The target was a bacterial DJ-1/PfpI domain-containing protein.

Target sequence: MPAPMKTPRALVILAEGAEEMETTIIVDVLRRAEVEVVLAGLDGPGPVRCSRGVRLVPDADLSAVTGDFDVVVLPGGKGGADRLASSPAVGERLHAQAQAGRVVAAICAAPIALAAHGLFQGRRMACHPSVNDVVSAHGELLASPVVEDGLLVTSQGPGTAMAFALALVARLRGEEIAAKVRAPMMLTD

Starting minibinder: SVRDLTPEERARQREHIKEYYRRLLAHLRRKNGDSASDEELERQAEKIMKKAGMGLYFEDYFKAR

Computed backbone of the complex, before any changes:
Amino acid sequence: MPAPMKTPRALVILAEGAEEMETTIIVDVLRRAEVEVVLAGLDGPGPVRCSRGVRLVPDADLSAVTGDFDVVVLPGGKGGADRLASSPAVGERLHAQAQAGRVVAAICAAPIALAAHGLFQGRRMACHPSVNDVVSAHGELLASPVVEDGLLVTSQGPGTAMAFALALVARLRGEEIAAKVRAPMMLTD
Amino acid sequence: SVRDLTPEERARQREHIKEYYRRLLAHLRRKNGDSASDEELERQAEKIMKKAGMGLYFEDYFKAR
């Protein structure tokens, strides 16, 4: 009997002002795919007030999170993205992730953190239109709902969050599993 | 949870900010052509860099020269 496949691990970094739809969709969809998700609070393990006032309780304080992750995911929300972009701890983790040849994903306003921390310069990416000026000076901005370029996966906002999360499932677990996850979710095309 | 940058990390961040500023100004010149003054492009760049969380580094690095 071959050894069991290792369960993929995802780190989702939650900051005050994060987009709660994106955060919740990412965590939910990845967990449906049997990905081990750690929702980590940037500023501690306590409840985080998101962009529209939903309070989410992370699994852990980011500073206490150890081990490797197959993907590190940055949810959007302008307030959340600003905090991610301004955090040396986030920058250090993203640089370590990329240096290890592992996936970094960012949606909505969160790609500004890539520019701020100097990651994936020149790569193709998507973002929310409100931050086009920042992102287009850093990488090549595409209009697609989800953009994958090497280790980088990016997307536009809450309306593309399902597609973004399913693209991550496909990357981590394969297309067949992504289709099996998608089917019961009753998405409309 | 957030820690101060080491001297080496600060140096790398300063070099990144300088390179981003250079690329941003070049991008803005291509977008605006000759219709905007250098001062206007610099103001636009500062506004954009603040959106990316770079504002304090930009002011310390570029305007203190």

Nothing was measured at the bench, so all structures and effects on binding here are computed predictions.

The first mutant was Gln13Tyr in the binder's helix 1, where the glutamine hydrogen-bonded to the backbone of target Ala116. Predicted affinity was higher, and this mutant became the template, the best design so far and the base for further mutations. The tyrosine both hydrogen-bonded to target His117 and lay against it, so the ring probably helped by adding packing while still offering a polar group.

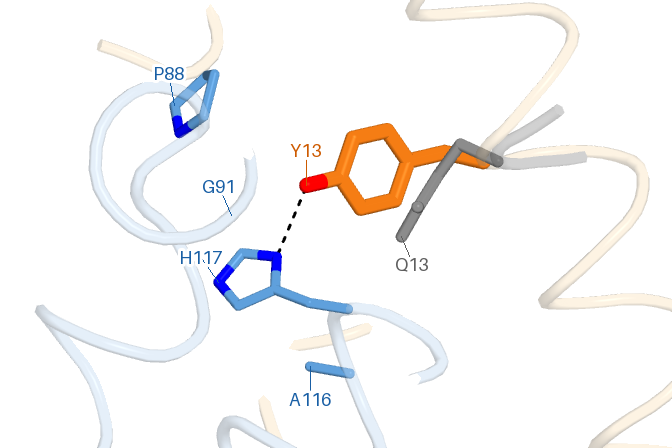
Gln13Tyr beside target Pro88, Gly91, Ala116 and His117, with the old side chain gray, the new one orange and target residues blue. The close-ups each come from a single predicted structure, whose polar contacts are dashed; only those that persist from model to model count as bonds in the text.

Further along helix 1, His27Asn replaced a histidine that hydrogen-bonded to target Ser136. It ranked about level with the template and was not kept. The asparagine bonded to the backbone of target Ala137, and the binder shifted. Binder His16 picked up target Ala85 and Ser86, while binder Tyr13 lost its hydrogen bond to target His117, so gains and losses may have cancelled.

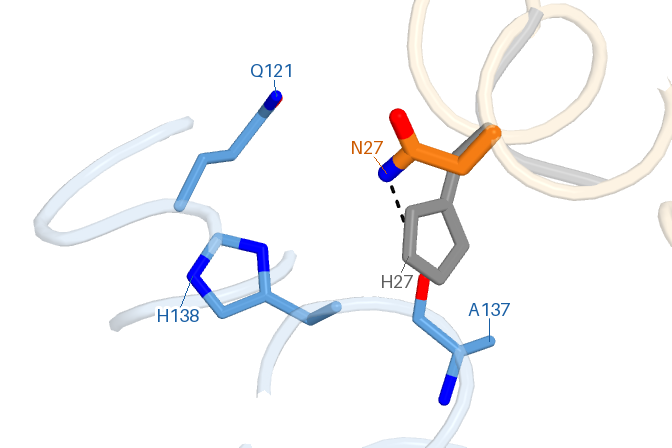
His27Asn with target Gln121, Ala137 and His138, the old binder overlaid on the new pose.

Glu9Leu changed a helix 1 glutamate that sat close to the target's Glu92. The mutant came out far ahead in the prediction and became the template. Leucine packed against Glu92, likely turning a repulsion between negative charges into a useful contact. Distant contacts changed too: binder His27 engaged target Asp133, while binder Ile48 loosened from target Asp133 and Val134.

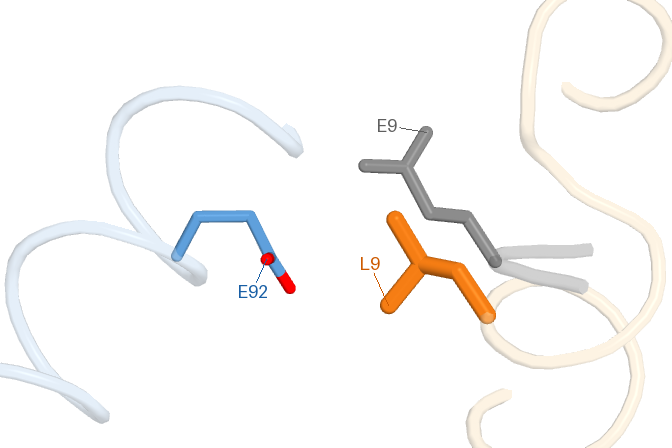
Glu9Leu next to target Glu92.

Next came Ile17Met, at a helix 1 position with no consistent target contact. Predicted affinity was essentially unchanged, and isoleucine stayed. The longer methionine did reach target Ala116, but that added packing apparently counted for little.

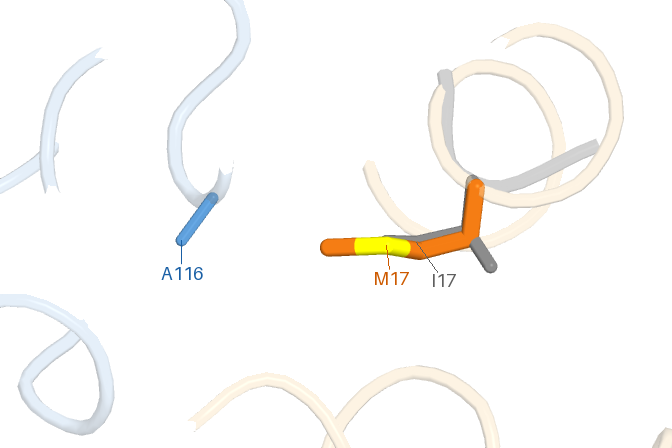
Ile17Met next to target Ala116.

Tyr20Val replaced a helix 1 tyrosine that rested against target Ala115, Ala137 and His138 and hydrogen-bonded to the backbone of Val134. This mutant was predicted to bind worse and was dropped. Valine only grazed target Ala115, and binder Ala52 and Met54 lost some packing as well. A short side chain with no hydroxyl presumably could neither fill the site nor reach the target backbone.

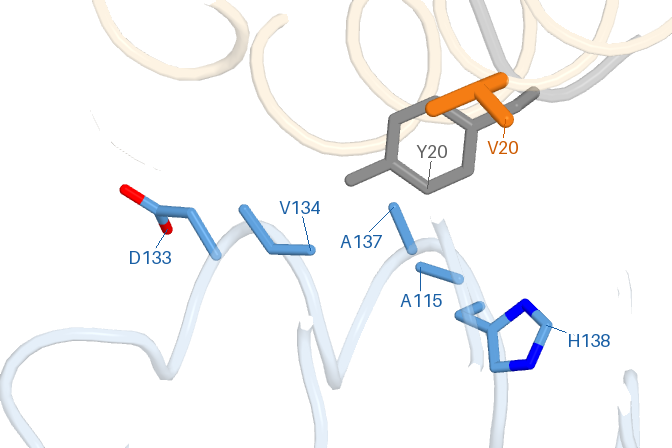
Tyr20Val among target Ala115, Asp133, Val134, Ala137 and His138.

In Leu28Asn, also in helix 1, the original leucine had no lasting contact with the target. The mutant ranked far lower, so leucine remained. The binder could no longer be placed on the target with confidence. Interface contacts did not explain this, but the leucine may have supported the binder's own hydrophobic core, a job that suits polar asparagine poorly.

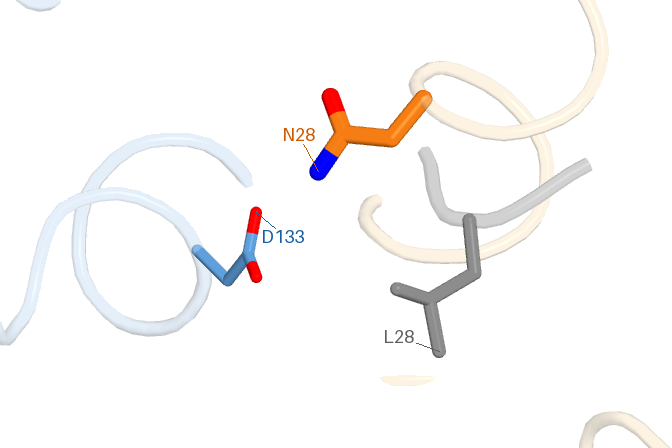
Leu28Asn near target Asp133, with the mutant overlaid on the template's pose.

Ala36Leu/Lys51Ser combined a loop position that had no regular target partner with a helix 2 lysine whose backbone hydrogen-bonded to target Lys78. The pair finished roughly even in the prediction and was not carried forward. Leu36 found no partner either, and Ser51 kept the same bond, as one would expect of an interaction made through the main chain.

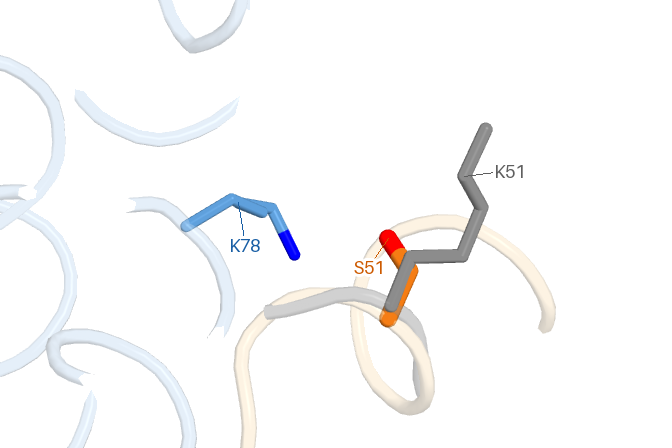
Lys51Ser next to target Lys78.

Lys31Tyr/Ala52Lys changed a helix 1 lysine that formed a salt bridge with target Asp133 and a helix 2 alanine nestled against target Ile112 and Val134. Predicted affinity was far lower, and the template stood. No reliable binding pose emerged. Tyrosine cannot form that salt bridge, and lysine at position 52 probably forced a long, charged chain into a tight hydrophobic spot, but neither mutation was tested alone.

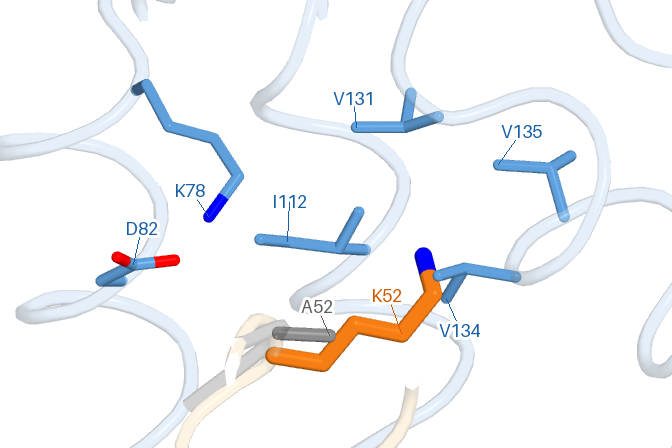
Ala52Lys overlaid on the template's pose, with target Lys78, Asp82, Ile112, Val131, Val134 and Val135.

Leu56Pro altered a helix 3 residue that made no stable contact with the target. The ranking hardly moved, and leucine was retained. Proline just brushed target Ser86. It often disrupts helices, but may have been tolerated here because it sat near the start of one.

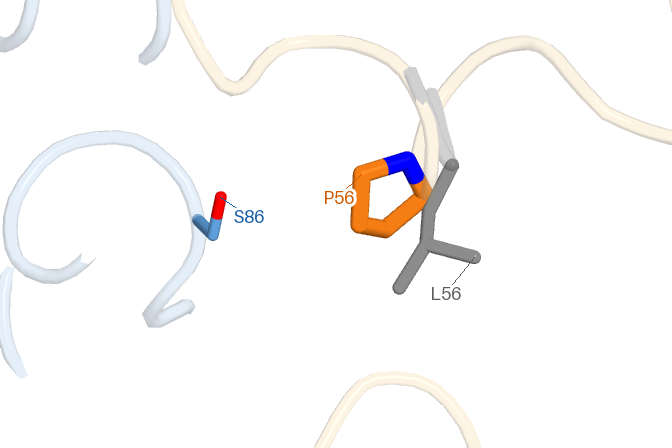
Leu56Pro next to target Ser86.

Leu9Met revisited the leucine lying against target Glu92. This mutant came out behind in the prediction and was set aside. Methionine packed against the same residue, so the contacts offered no explanation. Its more flexible side chain may simply have cost more to hold in place.

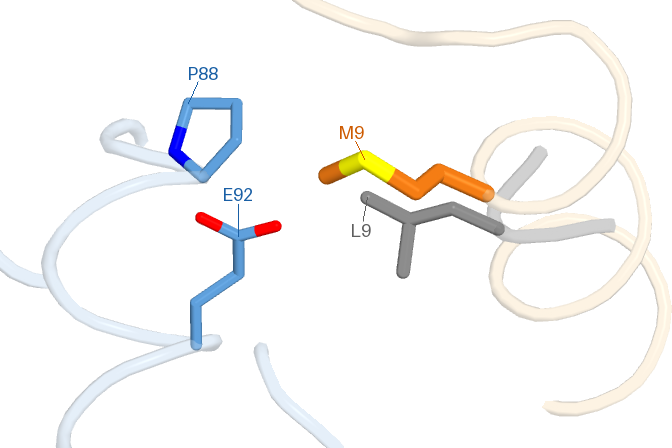
Leu9Met with target Pro88 and Glu92.

Leu9Gly/Ile48Gln changed that leucine again, along with a helix 2 isoleucine in light contact with target Asp133 and Val134. It was predicted to bind far worse, and neither mutation was kept. The model found no convincing pose. Glycine removes the packing side chain and tends to destabilize helices, while glutamine may have disturbed the binder's core. Either or both could have been responsible.

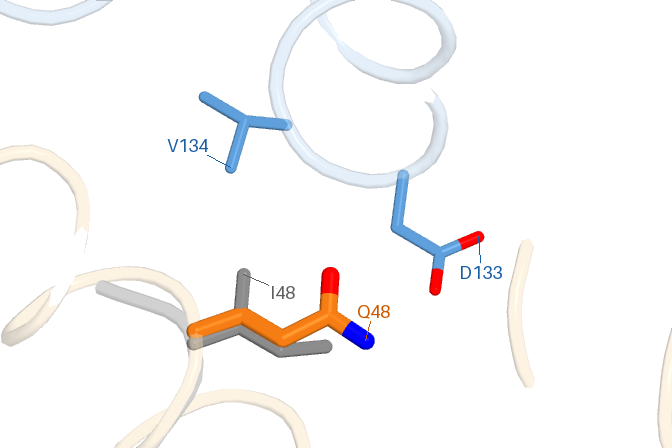
Ile48Gln overlaid on the template's pose, near target Asp133 and Val134.

Tyr13Arg replaced the tyrosine that by then packed against target Pro88 and His117 and hydrogen-bonded to the latter. It ranked far lower, and tyrosine stayed. Arginine still bonded to His117 but lost the packing, and the salt bridge from binder Lys31 to target Asp133 also disappeared. Since glutamine had offered a hydrogen bond here too, the ring's packing was probably what set tyrosine apart.

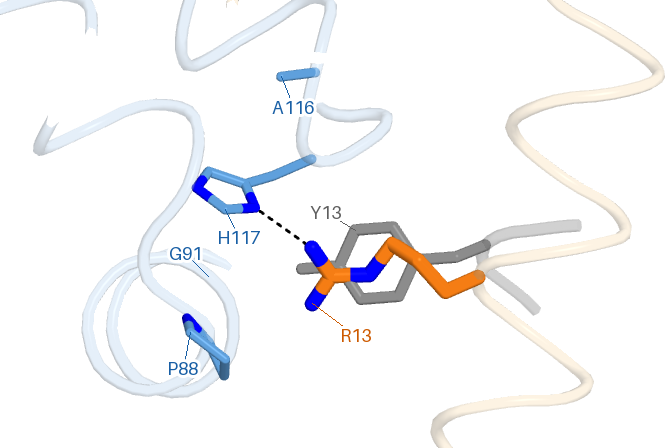
Tyr13Arg with target Pro88, Gly91, Ala116 and His117.

Lys50Tyr/Phe62Leu changed residues in helices 2 and 3, neither in sustained contact with the target. The mutant was predicted to bind better and became the template. The new side chains did not engage the target either, leaving the gain unexplained by contacts. An effect on the binder's own fold was possible, though it could not be assigned to either mutation.

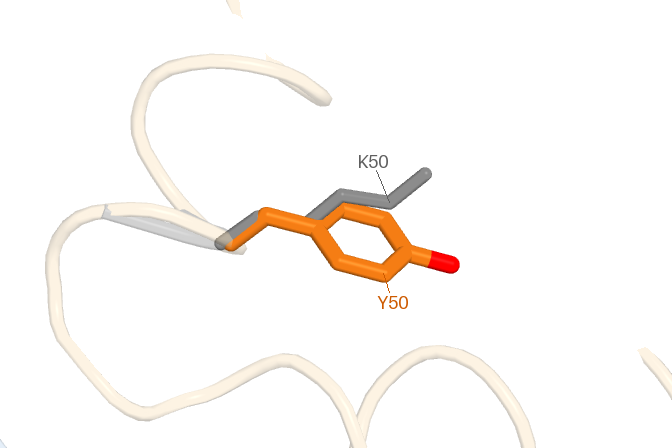
Lys50Tyr, with no target residue close enough to draw.

His16Asn swapped a helix 1 histidine that hydrogen-bonded to the backbone of target Ala115 and Gly118 and leaned on Gly118. Predicted affinity stayed about the same, so histidine was retained. Asparagine bonded to the backbone of target Ala115 and Ala116, which apparently served as well, even though binder Tyr57 lost its contacts with target Ser87 and His117.

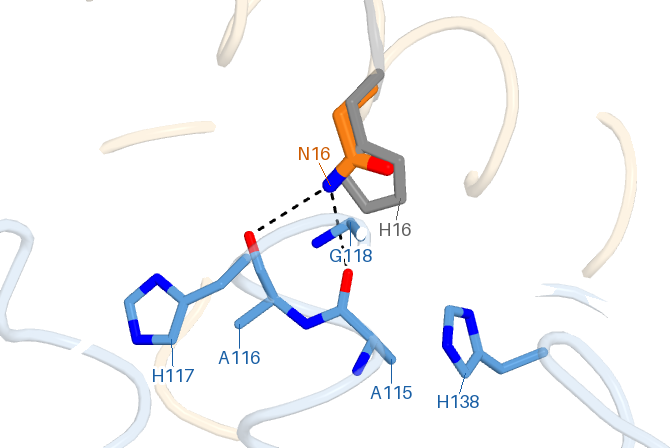
His16Asn among target Ala115, Ala116, His117, Gly118 and His138.

Ile17Asn returned to an isoleucine that only skimmed target Ala116 in this template. The mutant came out far behind in the prediction and was discarded. Asparagine held no target contact, binder Ala52 lost target Ile112, and binder Tyr57 loosened from target Ala85 and Ser86. Given that methionine had been tolerated, this position likely needed a hydrophobic residue to keep the binder's helices arranged.

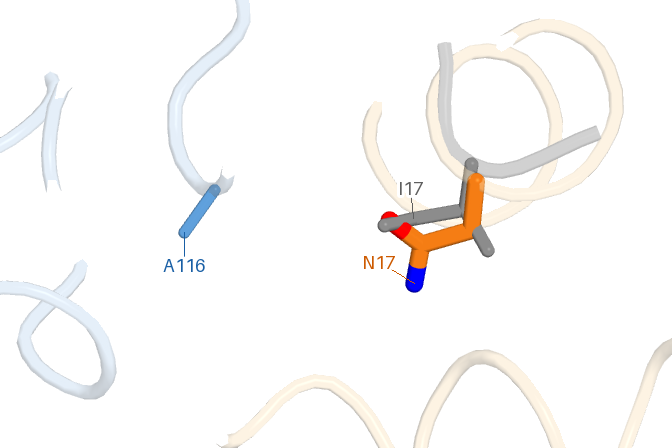
Ile17Asn near target Ala116.

Tyr57Thr changed a helix 3 tyrosine that hydrogen-bonded to the backbone of target Ala85, Ser86 and Ser87 and packed against Ser86 and His117. Predicted affinity was far lower, and the mutation was not kept. Threonine made no persistent target contact, presumably because it was too short to put its hydroxyl where the ring had held one.

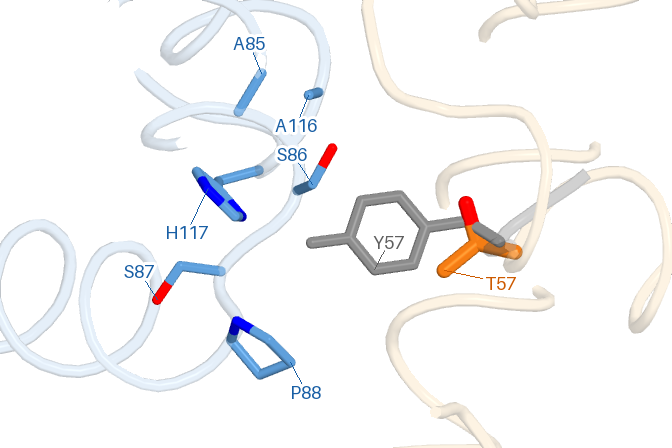
Tyr57Thr with target Ala85, Ser86, Ser87, Pro88, Ala116 and His117.

The best design overall was Glu9Leu/Gln13Tyr/Lys50Tyr/Phe62Leu, which ranked far higher than the starting binder and had a confidently predicted interface.

Final sequence: SVRDLTPELRARYREHIKEYYRRLLAHLRRKNGDSASDEELERQAEKIMYKAGMGLYFEDYLKAR

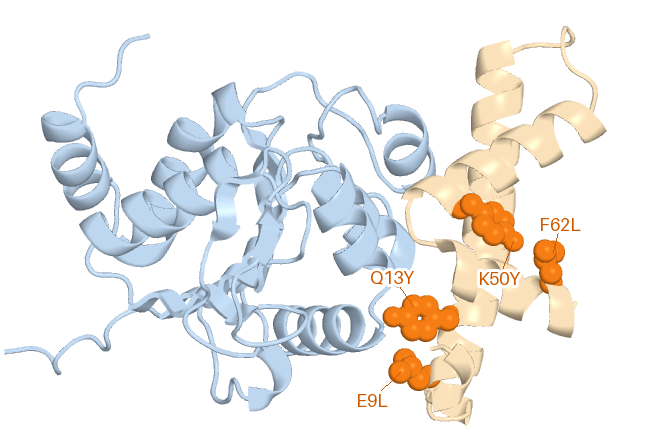
The final complex, with the target pale blue, the binder pale orange and side chains that differ from the start as orange spheres.

For this target, the predictions favored an interface carried mainly by binder helix 1, supported by positions 52, 54 and 57. They preferred tyrosine at binder positions 13, 20 and 57, each combining ring packing with hydrogen bonding: Tyr13 at target His117, Tyr20 around target Val134 and Ala137, and Tyr57 along target Ala85 to Ser87. Leucine did best at position 9, opposite target Glu92. Position 16 accepted either histidine or asparagine to bond with the target backbone. A small residue at 52 and a positive charge at 31, facing target Asp133, also looked worth preserving, although they were only changed together.

The predictions argued against a negative charge near target Glu92, against trading the interface tyrosines for short or flexible side chains, and against polar asparagine at binder positions 17 and 28. Those positions made little or no contact with the target, yet appeared to need hydrophobic side chains to hold the binding surface in shape.